Designing a minibinder against a Haemophilus phage baseplate plug family protein

A surface that mixes greasy side chains, charged groups and exposed backbone poses a chemical problem. A binder gains by covering the nonpolar parts, but pays for any polar group that it strips of water and leaves without a partner. The strands and loops of this site, on a phage baseplate plug family protein from Haemophilus, presented such a mixture to a helical minibinder of 78 residues.

Target sequence: MQLYKIPLTTDTHQELSISFNGRNIRLVARFNSVGQFWALSIFDLTENKTVIEGMAMVCGVPLAERSPQPYFFWVEDNSGNALDPMFETDFNGRCSLFIGAK

Starting binder: MEEILKVFKKMLEAAKGAEDVEFYLEIIIYQLEAKPKTAARIAIYQLENLKPEIEELENKEELLKLYEEAERLAKEAQ

This is the structural model for those sequences.
């Protein structure tokens, strides 16, 4: 299984574009300070399709795995405790976001 | 926890044919099964994301009843 790290920061609203296996993908990550979670929106620009909007990022649960897209996203707690991202600072090294091929 | 998961599964069945709503609910259900405490805590916020799409559906009355039950259970889990 090949996982490629997506360089999220602690900015509470961030957008980035990536190329993965010939597809252009737009990602939006937003921190929800009321709910204490990070939300991810995924747009496949190659297919001009919204894959998902505002889904909570949770460790150990692949995002977009059941989508028709040939990729999925994975959140990892680098401390090894499967602690979900709950603070705006959690993508400062403790948590990482990855994309992988199905 | 068992109750909120059951309600979300009922919502998924009622949402058959509405692909975007189905996909969103499938993810919520997976999160509840894998990370029940975290998913129950955030369920209210994920439900709020669903509501506008539910209101566009022909069977919105059935789905909104289930939505309200899920919302009540999610508040109790906080």

All structures and binding outcomes here were computed, and none was measured at the bench. Each step made one change to the incumbent, meaning the best design so far.

Step 1. Q31R replaced a glutamine in binder helix 2 that hydrogen-bonded to the backbone of target A56 and rested against V58. The variant was predicted to perform far worse than the incumbent and was dropped. No reliable bound arrangement emerged, possibly because a charged group was poorly tolerated beside nonpolar target side chains.

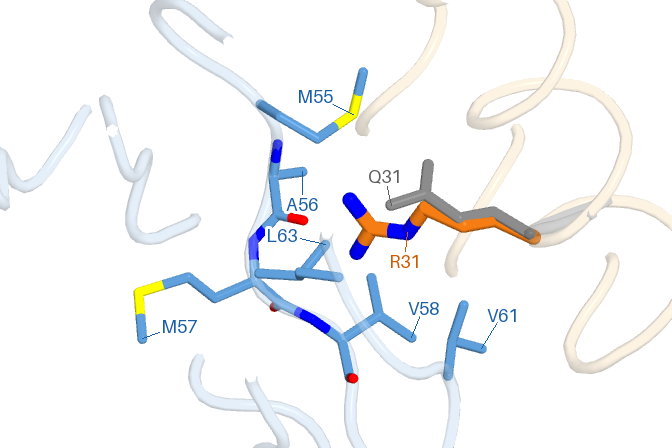
Q31R laid onto the earlier design's pose, with the old side chain gray, the new one orange, and target residues including M55, A56 and V58 blue. Dashes in these pictures mark polar contacts in a single prediction; a bond that most other predictions lack is treated as absent in the text.

Step 2. Q31M exchanged the same amide, with its contacts to target A56 and V58, for a flexible nonpolar chain. The computed verdict was roughly neutral for binding, and Q31 stayed. Methionine lost the hydrogen bond but lay against target M55, A56, V58 and V61, while a few contacts shifted elsewhere. Broader packing probably compensated for the missing bond.

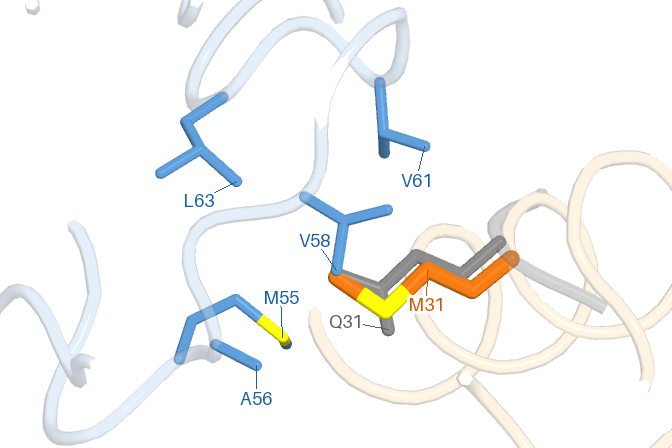
Q31M beside target M55, A56, V58, V61 and L63.

Step 3. Y45T removed a ring in binder helix 3 that covered target V34, G35 and F37. When it was introduced, predicted binding weakened, so the incumbent stood. The variant could not be placed with confidence, but threonine was probably too short to span that patch.

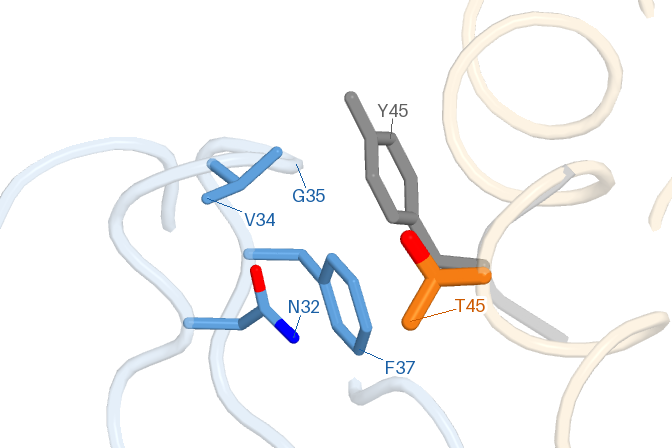
Y45T beside target N32, V34, G35 and F37.

Step 4. R41Y replaced a helix 3 arginine that hydrogen-bonded to the backbone of target G35 and Q36 and leaned on M86. The prediction suggested a far less potent binder, and the change was discarded. No dependable pose was found. A rigid phenol presumably could not reproduce the bonds made by arginine's tip.

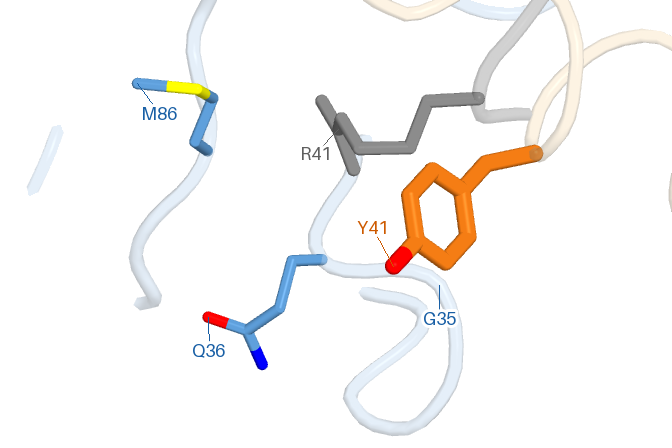
R41Y beside target G35, Q36 and M86.

Step 5. K35A shortened a binder loop lysine that formed a salt bridge with target D84 and hydrogen bonds to the backbone of C59 and A82. The computed outcome was strongly negative for binding, so K35 remained. The variant's placement was uncertain, but a methyl group can make none of those polar interactions, which likely explained the loss.

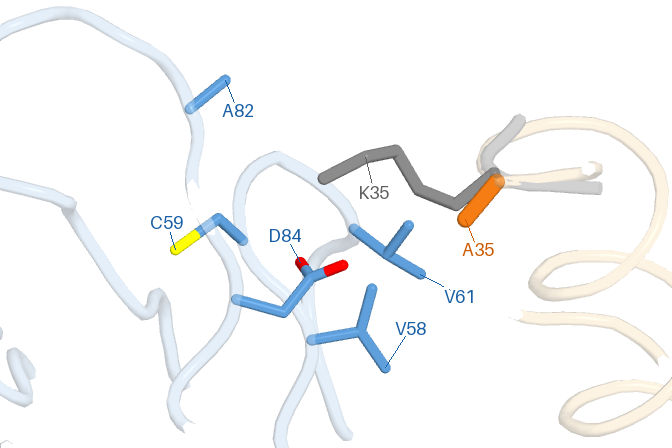
K35A laid onto the earlier design's pose, near target C59, A82 and D84.

Step 6. R41F put a purely nonpolar ring in place of the arginine that engaged target G35, Q36 and M86. It yielded a binder expected to grip far less firmly, and was rejected. The complex had no convincing geometry. Phenylalanine might cover a methionine, but its ring offered no hydrogen bond donor to the backbone.

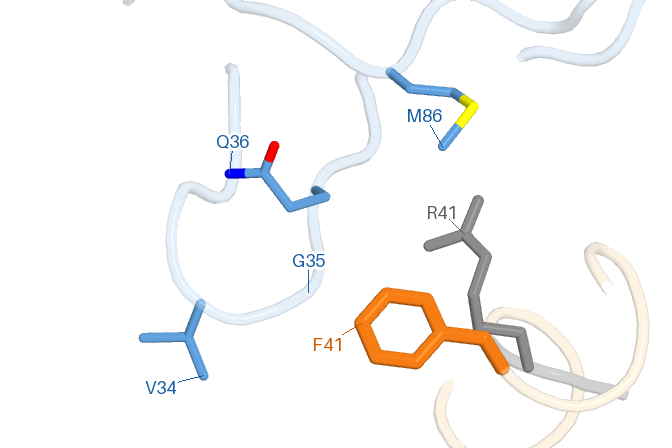
R41F beside target V34, G35, Q36 and M86.

Step 7. T38S removed a methyl group from a helix 3 threonine that both touched and hydrogen-bonded to target D84. The modelled variant performed far worse than the incumbent and was set aside. It gave no trustworthy pose. Since serine retained a hydroxyl, the methyl may have supplied packing or held that hydroxyl in position.

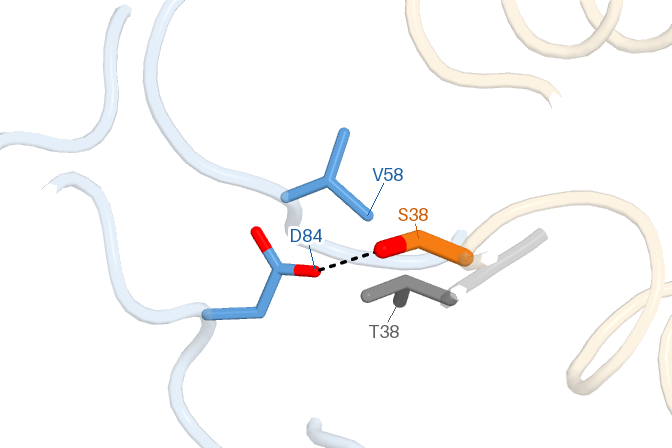
T38S beside target V58 and D84.

Step 8. Y45E substituted a carboxylate for the ring lying over target V34, G35 and F37. The verdict was destabilizing for predicted binding, and Y45 stayed. New contacts could not be assigned reliably. Like threonine, glutamate lacked a broad nonpolar face, which was the likeliest shared cause.

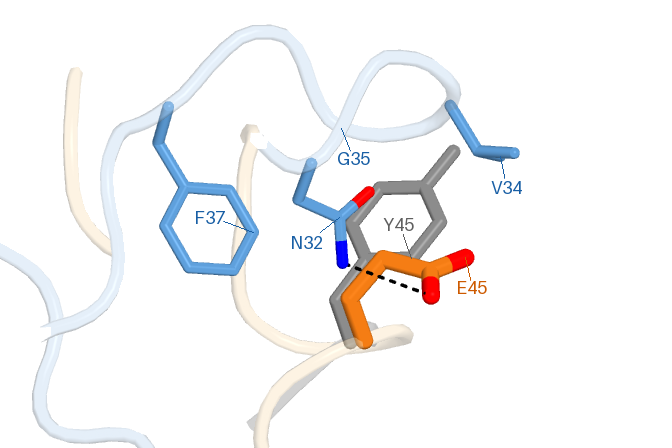
Y45E beside target N32, V34, G35 and F37.

Step 9. Y24Q replaced a helix 2 tyrosine that lay against target I52 and M55 and hydrogen-bonded to the G54 backbone. With this change, predicted binding improved, and the variant became the incumbent. Glutamine only grazed target I52. Binder N49 moved its backbone hydrogen bond from target G54 to E53, and binder Q46 lost its bond to target A56. These contacts did not explain the gain, although removing the ring may have let the helices settle more comfortably.

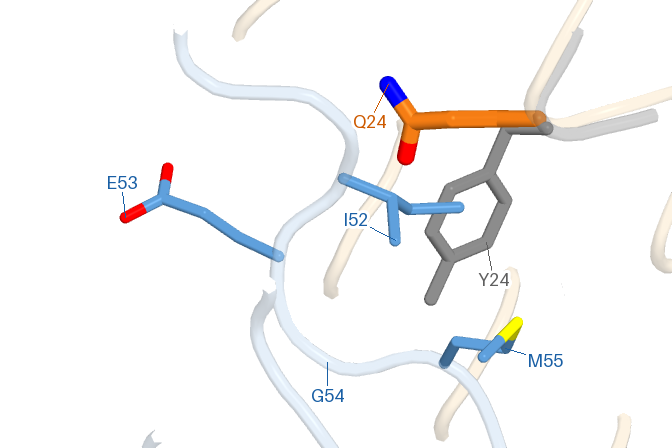
Y24Q beside target I52, E53, G54 and M55.

Step 10. N59G altered a binder loop residue that had no lasting contact with the target. The prediction pointed to a more potent binder, so the change was carried forward with Y24Q. Glycine made no steady contact either, though binder Y30 regained its starting contact with target P62. Glycine's backbone freedom may have eased the loop, an indirect effect that the contacts could not establish.

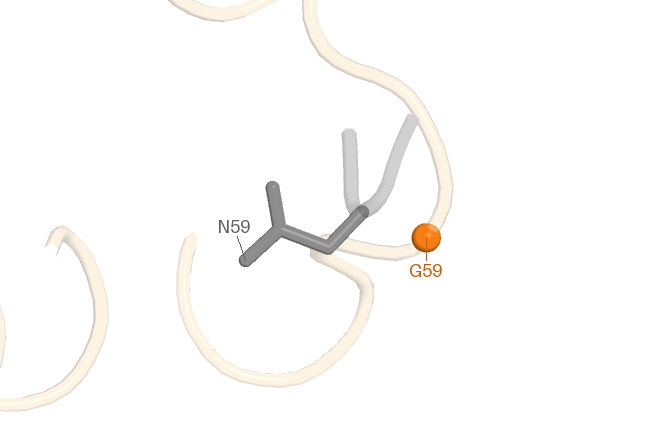
N59G, with no target residue close enough to be drawn.

Step 11. R41N placed a short amide where arginine reached target M86 and the backbone of G35 and Q36. Computed against the incumbent, the outcome was strongly negative, and R41 was kept. No bound pose was well supported. Polarity alone seemed insufficient without arginine's reach or charge.

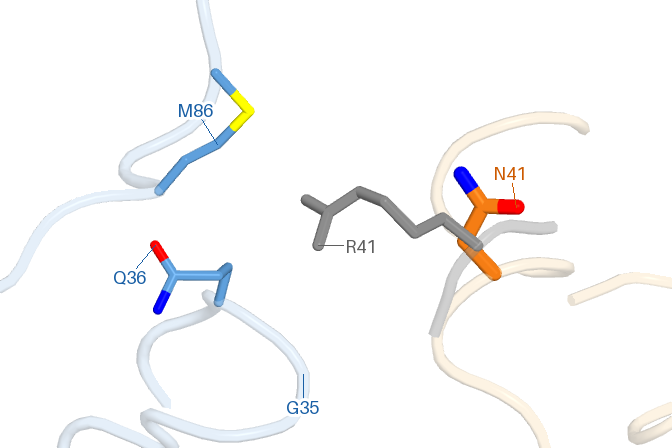
R41N beside target G35, Q36 and M86.

Step 12. N49Y replaced the helix 3 asparagine that hydrogen-bonded to the backbone of target E53. The resulting binder was predicted to grip far less firmly and was dropped. Tyrosine lay against target E53 and G54 without that bond. Binder Q46 gained a bond to the target G54 backbone, while binder Y30 lost contact with target P62. Covering polar backbone with a rigid ring that did not bond to it was probably costly.

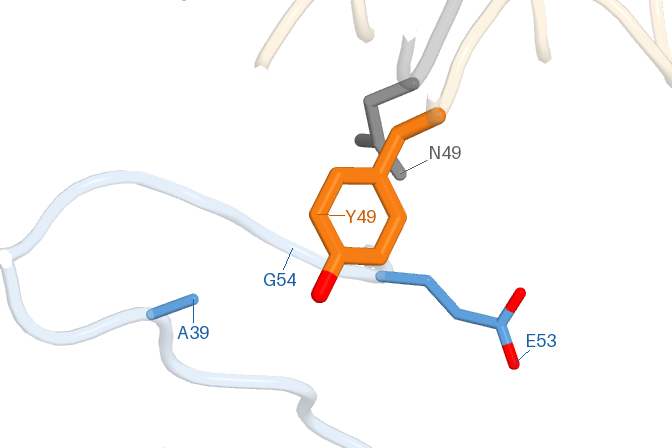
N49Y beside target A39, E53 and G54.

Step 13. R41W introduced an indole where arginine met target G35, Q36 and M86. In the prediction it performed far worse than the incumbent, which stood. Its position on the target was unresolved. As with the other replacements here, the loss of a long, flexible, positively charged donor was the likely cause.

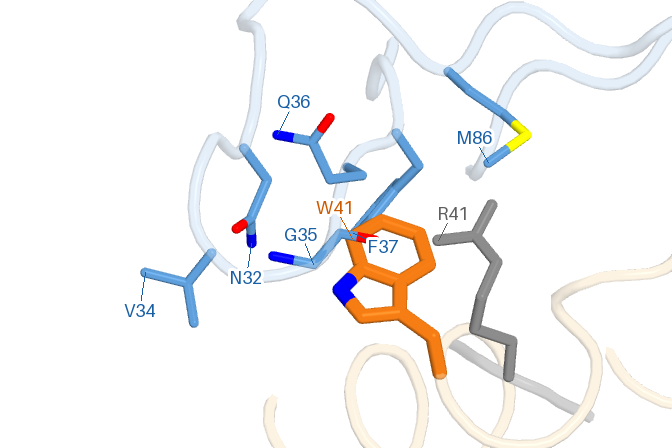
R41W laid onto the earlier design's pose, near target G35, Q36, F37 and M86.

Step 14. T38H put an imidazole in place of the threonine that sat against target D84 and bonded to it. The computed verdict was strongly destabilizing for binding, so T38 stayed. No credible pose was obtained. Together with serine, this suggested a need for threonine's particular shape, beyond the ability to donate a hydrogen bond.

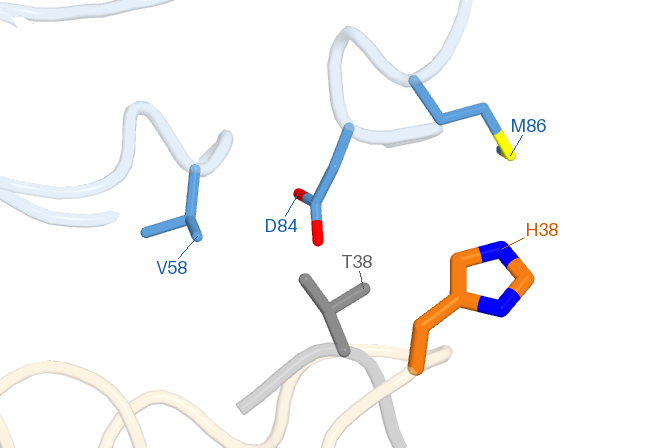
T38H beside target V58, D84 and M86.

Step 15. N49R lengthened the binder side chain bonded to the target E53 backbone and gave it a charge. Predicted binding was left essentially unchanged, and N49 was retained. Arginine touched target E53 and G54 and bonded to the backbone of both, while binder F23 lost contact with target V51. Compared with tyrosine, this suggested that a large residue was acceptable if it was flexible and still bonded to the backbone.

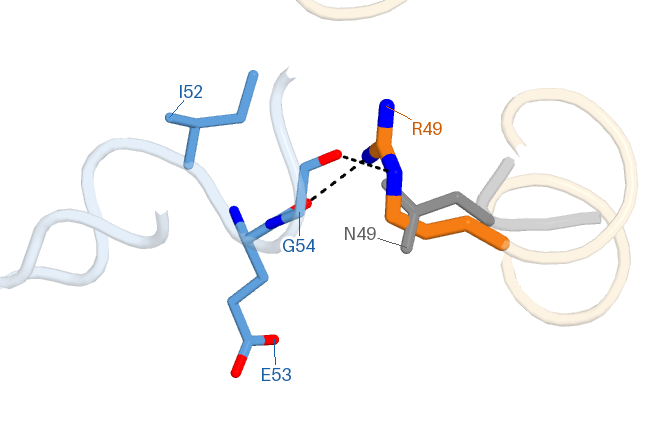
N49R beside target I52, E53 and G54.

Step 16. F23I replaced a helix 2 ring nestled among target V51, I52, A64, R66 and S67. The variant was expected to be less potent and was not kept. Isoleucine held all those contacts except V51. Binder E19 gained a salt bridge to target K49 and contact with P68, and binder E22 reached target R66. However, binder Y30, Q31 and K35 lost their links to target P62, A56 and V58, respectively. The smaller, branched side chain may have tilted helix 2, favoring one end at the other's expense.

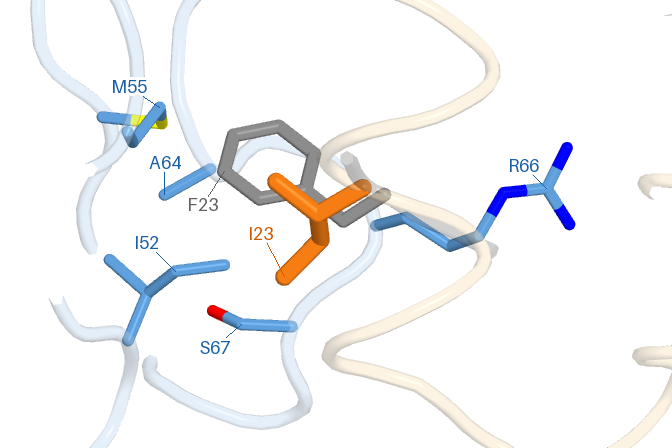
F23I with the old binder laid onto the new pose, near target I52, M55, A64, R66 and S67.

The best design overall carried Y24Q and N59G. It was predicted to bind far better than the starting binder, with a confidently modelled interface.

Final binder: MEEILKVFKKMLEAAKGAEDVEFQLEIIIYQLEAKPKTAARIAIYQLENLKPEIEELEGKEELLKLYEEAERLAKEAQ

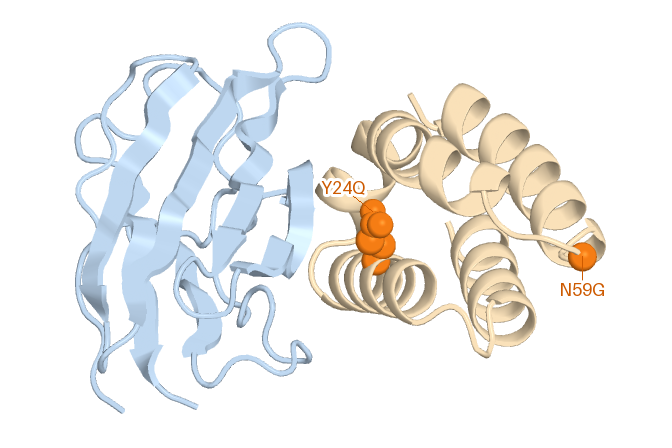
The whole final complex, with the target pale blue, the binder pale orange, and the Y24Q and N59G changes as orange spheres.

For this target, the predictions favored precisely placed polar groups flanked by nonpolar cover. The polar anchors were binder K35, reaching target D84 and nearby backbone, binder T38, also meeting D84, and binder R41, bonding to the backbone of target G35 and Q36. Every replacement tried at these positions was heavily disfavored. Aromatic rings were preferred at binder position 23, over the patch around target I52, and position 45, over target V34, G35 and F37. Binder I27, Y30 and I42 added packing but were never varied.

The predictions accepted glutamine or methionine at binder position 31 and a backbone-bonding asparagine or arginine at 49. They preferred glutamine to tyrosine at 24, and glycine to asparagine at loop position 59. They argued against arginine at 31, tyrosine at 49, giving up the ring at 23 or 45, and even so small a trim as threonine to serine at 38.